Designing a minibinder against an Imm33 domain protein

The target is an immunity protein Imm33 domain-containing protein from Stenotrophomonas.

Target sequence: MAQQAEVCKRYGAEIDMPEAESKLGLTPSAACGVLPIHGLRHLPRGDASGWYVWSGDYSEDPDFFEPLHVNHALSSAMVFARYLALPPGWRFLIGADGYEDVWYDASLLATE

Starting binder sequence: MTAEEVYEELRRVVESGEKITERLYREFLRQANRMPDERYWKGMPAIVKYAEERAREARRARAR

A model of the two together, with the target as the first chain:
């Protein structure tokens, strides 16, 4: 939680930690830490936290994202875990040598 | 459109190689709570691709 709060403070975002038993969409490459890692958060839906995290070539394949519980990503200390308290609408890009880009994109909310 | 109709339209568009529209993107997200989990998760790769492409367009427009 301390890392998550630090990221939110750095970018002026509210803290909106997803339920531990909710799920994020994740590629195996991102789970293993293959850089660059992209993430974005849509509104939560049912047990979906709204997070989608990937690396490598992007595919529209229906099986591209594998659902994973948020608490598993936290307990496994996945490199993107510190971004997960960013609210819906936030995005990140993690690159080599500490590169970090975090920004807000209201279009992810698509409520209007 | 019903959630089922929205999902079927998304599949049709993706399988044909066409780009999804802003309207379909927004409608999928609006209807997400009414979809079975399998349809939601299988549709999201296309939805996220659209969101990624849209962000690149917005960044270019702002830089001009």
């Amino acid at each position: 939680m301390a890392q998550q709060a630090e990221v939110c403070k750095r970018y002026g975002a509210e803290i909106d930690m997803p339920e531990a038993e909710s799920k994020l969409g994740l590629t195996p490459s991102a789970a293993c830490g293959v850089l660059p890692i992209h993430g974005l958060r849509h509104l939560p839906r049912g047990d979906a936290s709204g997070w989608y995290v990937w690396s490598g070539d992007y595919s529209e394949d229906p099986d591209f994202f594998e659902p994973l519980h948020v608490n598993h990503a936290l307990s496994s200390a996945m490199v993107f875990a510190r971004y997960l308290a960013l609210p819906p609408g936030w995005r990140f890009l993690i690159g080599a040598d500490g590169y970090e880009d975090v920004w807000y994109d209201a279009s992810l909310l698509a409520t209007e | 459109m019903t959630a089922e109709e929205v999902y079927e339209e998304l599949r049709r568009v993706v399988e044909s190689g066409e780009k999804i529209t802003e309207r379909l993107y927004r409608e999928f997200l609006r209807q997400a709570n009414r979809m079975p989990d399998e349809r939601y998760w299988k549709g999201m790769p296309a939805i996220v691709k659209y969101a990624e492409e849209r962000a690149r367009e917005a960044r270019r427009a702002r830089a001009r």

All structures and binding outcomes here are computational predictions, and none has been measured.

Do the binder mutations R26->Y and M44->W impair binding? In the starting design, R26 on helix 2 rests against target A110, and M44 on helix 3 lies against target H42 and Y52. Yes, predicted binding is severely impaired, and the starting design remains the current lead. The variant cannot be placed reliably on the target. Tryptophan may be too bulky for the methionine's space, but either mutation could be responsible.

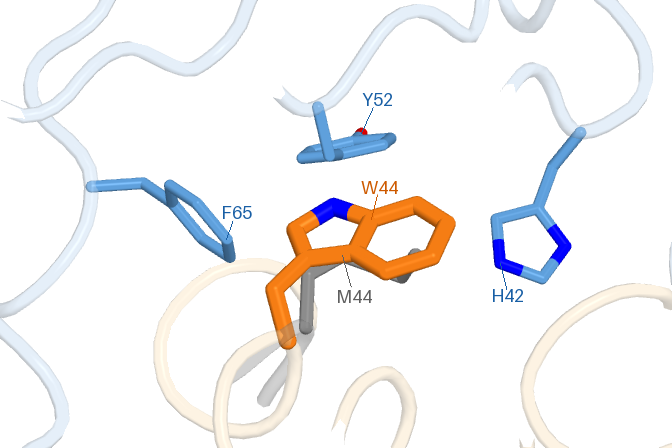
M44->W laid onto the earlier pose near target H42, Y52 and F65, with the old side chain gray, the new one orange and target residues blue. Dashes in these pictures mark polar contacts in a single prediction; the text follows the consensus of the predictions, so the two can differ.

Do K42->Y and E52->W render the binder less effective? Both sit on helix 3, where K42 touches target P62 and forms a salt bridge with target D63, and E52 pairs with target R91. Yes, it is predicted to be far less effective, and both are dropped. No dependable binding arrangement emerges. Exchanging two complementary charges for large neutral rings plausibly costs both salt bridges.

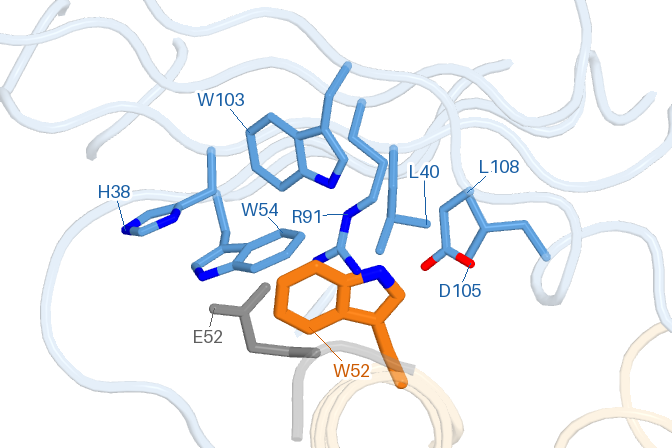
E52->W laid onto the earlier pose, near target L40, W54, R91 and W103.

Do N33->P and E52->D leave binding unchanged? N33 on helix 2 only grazes target R45 and G46, while E52 makes the salt bridge with target R91. No, predicted binding goes up, and this variant becomes the current lead. D52 keeps the bridge and also packs against target W54, while P33 hardly reaches target R45. Binder R30 gains a hydrogen bond to the backbone of target E112, and the backbone of binder A51 loses one to target R91. The shorter acid may fit more snugly, or proline may stiffen the end of helix 2.

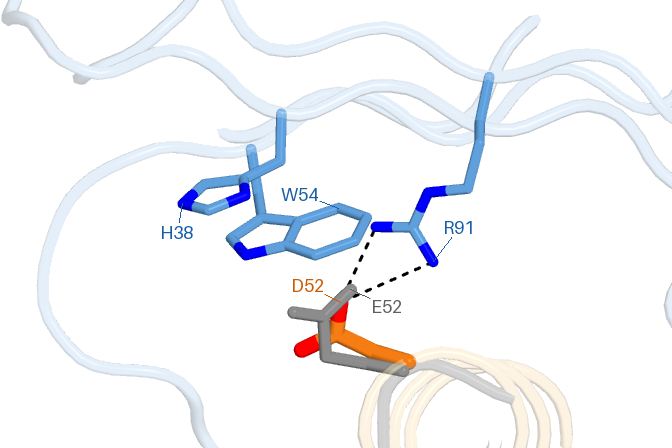
E52->D with target H38, W54 and R91.

Can you tell if Y40->Q and K42->R compromise binding? Y40 on helix 3 lies against target R45, A48 and Y52, hydrogen bonding to the last, and K42 meets target P62 and D63. Yes, predicted binding is compromised, so the current lead stays. R42 keeps the lysine's contacts, but Q40 only brushes target R45 and A48. Binder P33 now packs against target R45, yet the backbones of binder A32 and M35 lose their hydrogen bonds to it, and binder R30 loses its bond to target E112. The tyrosine ring may help hold that target arginine in place.

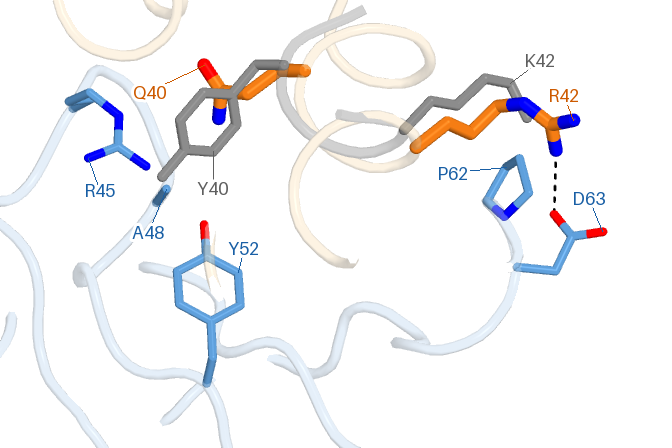
Y40->Q and K42->R with target R45, A48, Y52, P62 and D63.

Do E4->R, E27->A and K42->R impair binding? E4 on helix 1 and E27 on helix 2 have no lasting contact with the target, while K42 touches target P62 and pairs with target D63. No, they improve predicted binding, and all three enter the current lead. R4 and A27 make no steady contact either, and R42 does what lysine did, so the contacts do not explain the gain. The result does suggest that Y40->Q caused the previous step's loss.

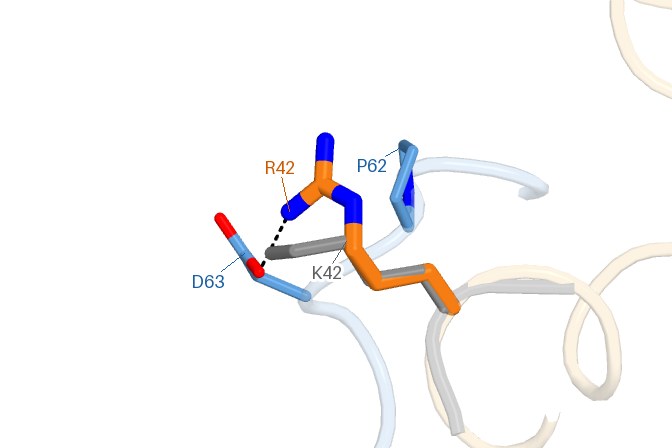
K42->R with target P62 and D63.

Do D37->Q and P45->Y, both on helix 3, make the binder less effective? D37 forms a salt bridge with target R45, close to the like charge of target D47. P45 nestles among target E60, D61, P62, F64 and F65, and its backbone hydrogen bonds to target Y58. Yes, the modelled binder is much less effective, and neither is kept. Q37 scarcely touches the target. Y45 retains the backbone bond but packs only against target Y52 and F65. Binder A32 loses its bond to target R45, and binder R42 its bridge to target D63. Tyrosine probably fits the loop poorly, though losing the charge at 37 may also matter.

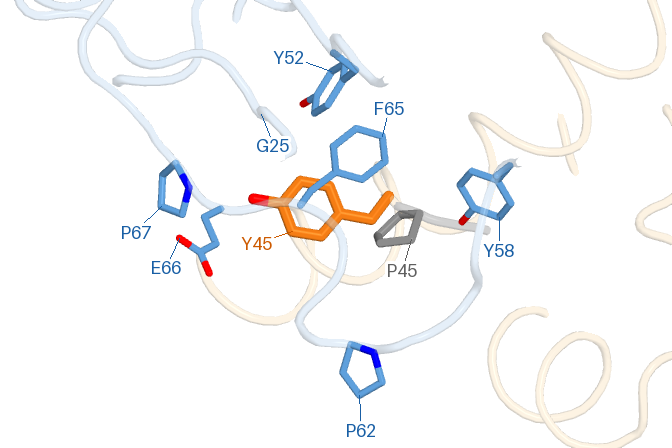
P45->Y with target Y52, Y58, P62 and F65.

Is binding unchanged by P33->D and D52->Y? P33 grazes target R45, and D52 touches target W54 while pairing with target R91. No, predicted binding falls sharply, and the current lead stands. The modelled complex is too uncertain to read contacts from. As with E52->W, a ring replaces the acid facing target R91, which suggests that this charge matters, although each time a second mutation clouds the picture.

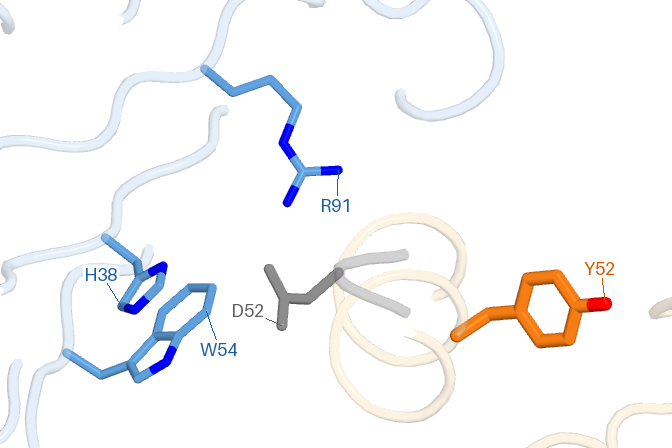
D52->Y laid onto the earlier pose, near target H38, W54 and R91.

Would you say R42->F and K49->R compromise binding? R42 contacts target P62 and D63, and K49 on helix 3 lies along target Y58 and E60, forming a salt bridge with the latter. Yes, computed binding is compromised, and both are set aside. R49 keeps the lysine's contacts and adds a backbone hydrogen bond to target Y58, and binder A46 now meets target E60. F42 still touches target P62 but cannot pair with target D63, the likeliest source of the loss.

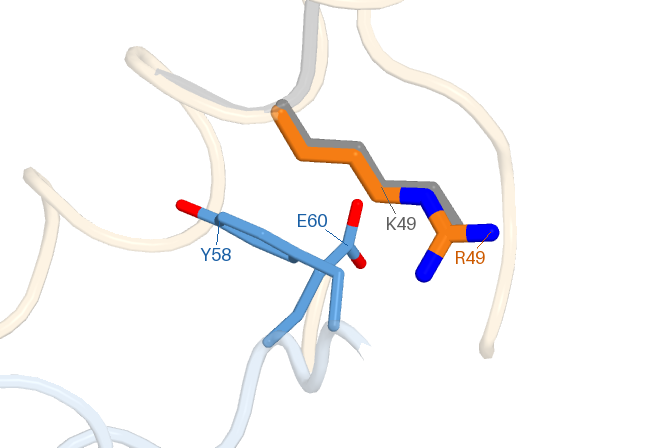
K49->R with target Y58 and E60.

Do R11->E and E53->D impair binding? Neither R11 on helix 1 nor E53 on helix 3 touches the target consistently. No, predicted binding improves, and the current lead takes both. The new residues also lack steady contacts, while binder Y40 stops packing against target Y52 and binder K49 loses its salt bridge with target E60. These changes do not account for the improvement.

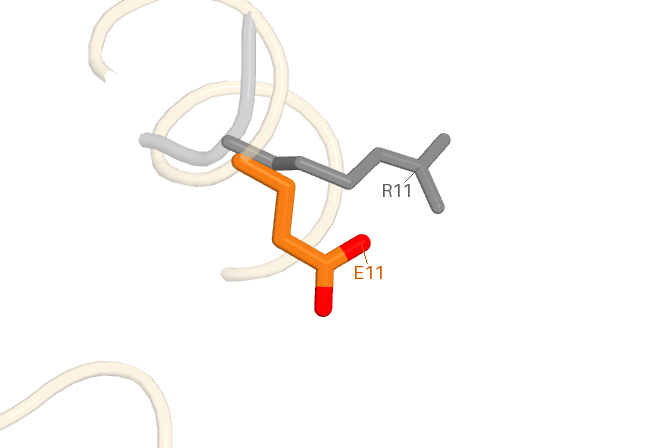
R11->E, with no target residue close enough to draw.

Do D37->Y and M44->Y render the binder less effective? D37 pairs with target R45, and M44 sits against target H42 and Y52. Yes, it is expected to be far less effective, and both are discarded. The variant finds no convincing position on the target. A lost salt bridge, a rigid ring in place of flexible methionine, or both could be the cause.

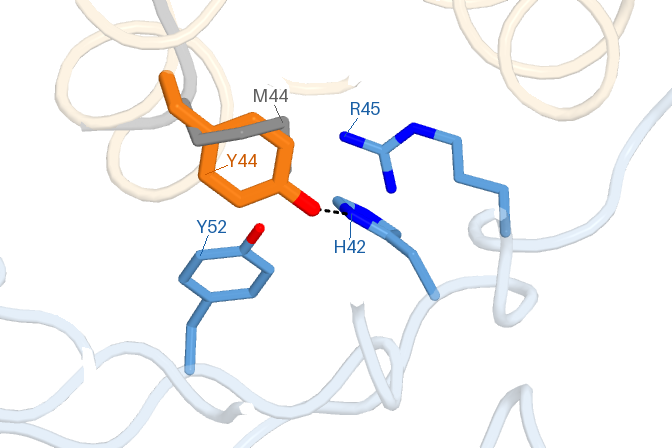
M44->Y laid onto the earlier pose, near target H42, R45 and Y52.

Do L29->F and R54->K leave binding unchanged? L29 on helix 2 touches target H42, and R54 on helix 3 hydrogen bonds to target S107. Yes, predicted binding is about the same, and the current lead is kept without them. F29 reaches target A110 as well as target H42, and binder Y25 also gains contact with that alanine, but K54 only skims target S107. Extra packing may offset the lost hydrogen bond, or neither may matter much.

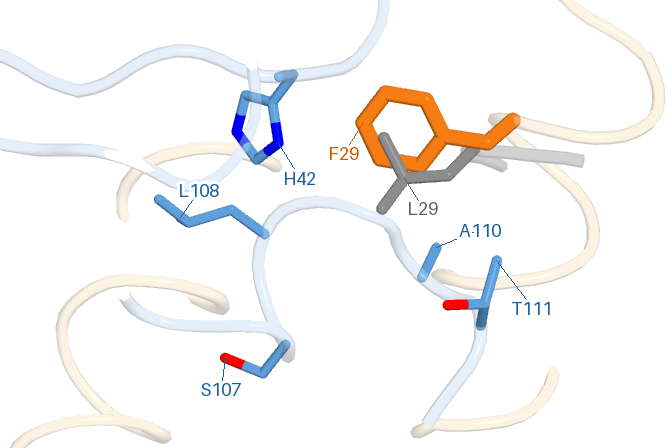
L29->F with target H42, S107 and A110.

Can you tell if R26->H and R42->H compromise binding? R26 now lies against target A110 and E112, hydrogen bonding to the latter's backbone, and R42 contacts target P62 and D63. Yes, modelled binding is compromised, and neither is carried forward. The histidine at 26 makes only glancing contact with target S107, L109 and A110. The one at 42 still touches target P62 but loses the salt bridge. New backbone hydrogen bonds from binder K49 and A51 to target Y58 and R91 apparently do not compensate. Histidine, shorter and mostly neutral, probably lacks the reach and charge of arginine.

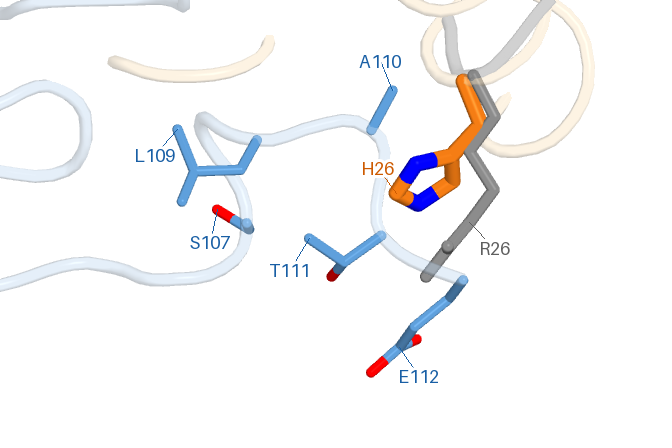
R26->H with target S107, L109, A110 and E112.

Do W41->R and D52->L impair binding? W41 on helix 3 spreads over target K23, L24, A48, Y52 and P67, and D52 meets target W54 and R91. Yes, predicted binding is greatly impaired, and the current lead holds. R41 gives up the ring's packing and brings a positive charge near target K23. L52 packs against target W54 and Y58 but has no salt bridge. Binder Y40 also loses target A48, and binder R59 its bridge to target D101. Both mutations plausibly hurt, by putting charge on a largely nonpolar patch and removing it where it had a partner.

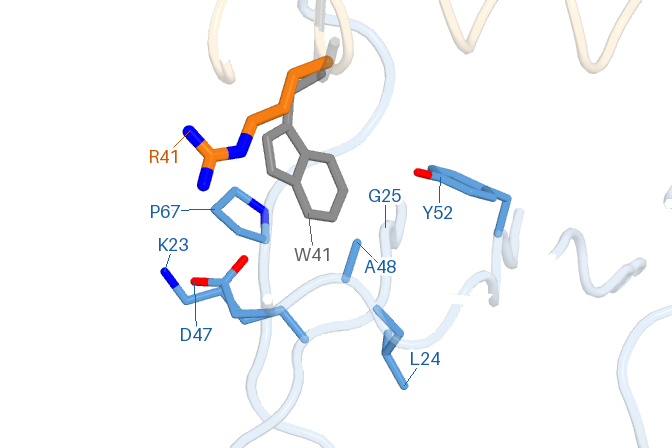
W41->R with target K23, L24, A48, Y52 and P67.

Do R30->S, Y40->F and P45->A make the binder less effective? R30 on helix 2 hydrogen bonds to the backbone of target T111. Y40 touches target R45 and A48 and bonds to target Y52, and P45 fills the target loop from E60 to F65. Yes, it is predicted to be much less effective, and all three are dropped. S30 trades its bond for contact with target E112, F40 keeps its packing without the hydroxyl's bond, and A45 retains only the backbone bond to target Y58. Helix 2 contacts shift, and binder R59 loses its bridge to target D101. The emptied loop is a likely cause, but this step cannot separate the three.

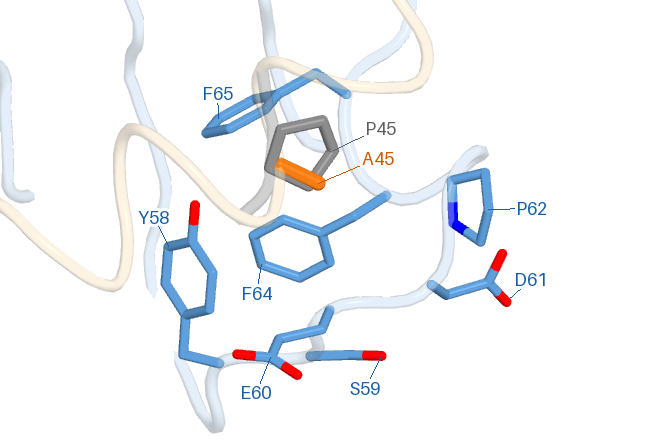
P45->A with target Y58, E60, D61, P62, F64 and F65.

Does binding stay the same with V13->A and I47->V? V13 on helix 1 has no regular target contact, and I47 on helix 3 just brushes target H42. No, predicted binding goes up, and both join the current lead. The smaller side chains engage the target no more than before, but binder V14 now rests against target E60. Trimming them may let the helices settle differently, though the contacts offer little evidence.

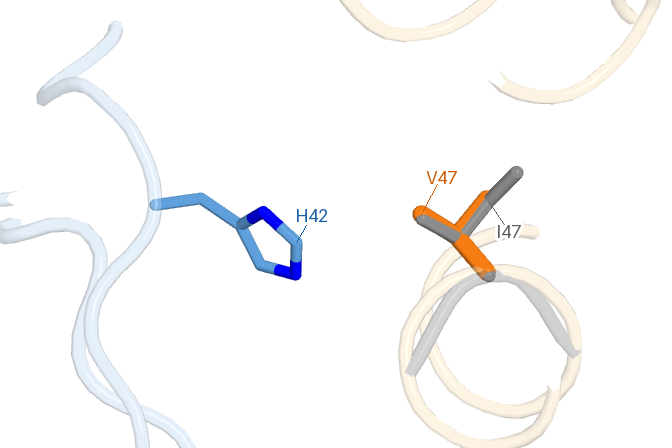
I47->V with target H42.

Would you say M44->Q and R54->S compromise binding? M44 lies against target H42 and Y52, and R54 against target S107. Yes, computed binding is badly compromised, and the current lead is retained. There is no trustworthy complex to inspect. Glutamine is close to methionine in size, so its polarity may be a problem beside those rings, although shortening residue 54 could contribute.

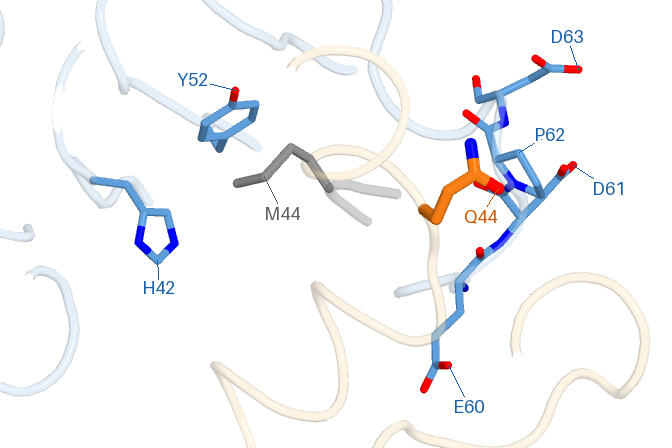
M44->Q laid onto the earlier pose, with target H42 and Y52.

Do Y25->W and P33->A impair binding? Y25 on helix 2 packs against target H42 and hydrogen bonds to the backbone of target S107, while P33 grazes target R45. Yes, predicted binding is heavily impaired, and neither is adopted. The variant's placement is uncertain. Tryptophan is larger and lacks tyrosine's hydroxyl, and alanine releases proline's constraint on the backbone, so either might disturb the fit.

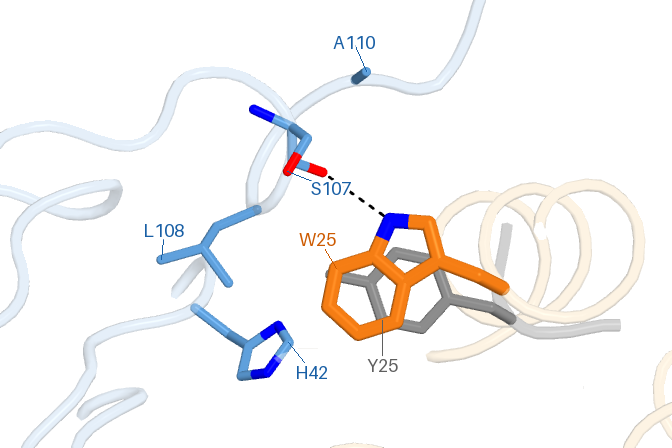
Y25->W with target H42, S107, L108 and A110.

The best design overall carries E4->R, R11->E, V13->A, E27->A, N33->P, K42->R, I47->V, E52->D and E53->D. It is predicted to bind far better than the starting design, and its interface is modelled with confidence.

Final binder sequence: MTAREVYEELERAVESGEKITERLYRAFLRQAPRMPDERYWRGMPAVVKYADDRAREARRARAR

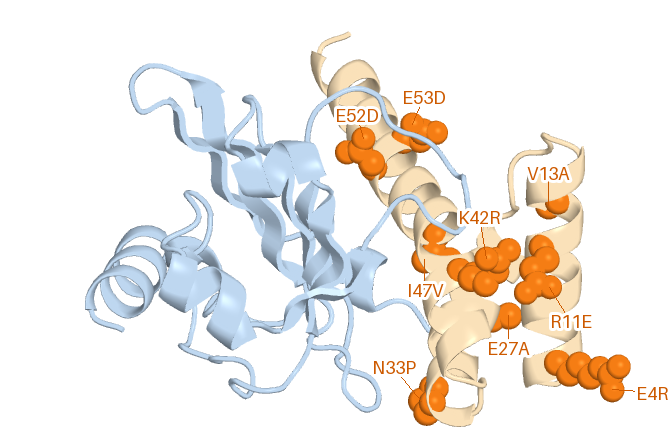
The whole final complex, with the target pale blue, the binder pale orange and side chains that differ from the start as orange spheres.

The predictions favor a binder whose helix 3 supplies a closely fitted, mostly nonpolar core. That means tyrosine at 40 to bond with target Y52, tryptophan at 41 over target L24 and P67, methionine at 44 against target H42 and Y52, and proline at 45 in the loop around target P62. Binder V48, never varied, packs among target L40, Y52, W54, Y58 and F65.

Around that core they favor matched charges: aspartate at 37 for target R45, arginine or lysine at 42 for target D63, an acid at 52 for target R91, and the unvaried arginine at 59 for target D101. On helix 2, binder Y25, R26 and R30 hold the target's C-terminal stretch, and position 29 appears to accept leucine or phenylalanine.

The predictions disfavor designs that remove the charges at 37, 42 or 52, put a large ring or a polar amide at 44, or replace binder Y25, R26, Y40, W41 or P45. Since mutations always come in groups, each of these preferences is an inference. The predicted gains come from steps that preserve the core and change its rim conservatively or alter positions with little target contact.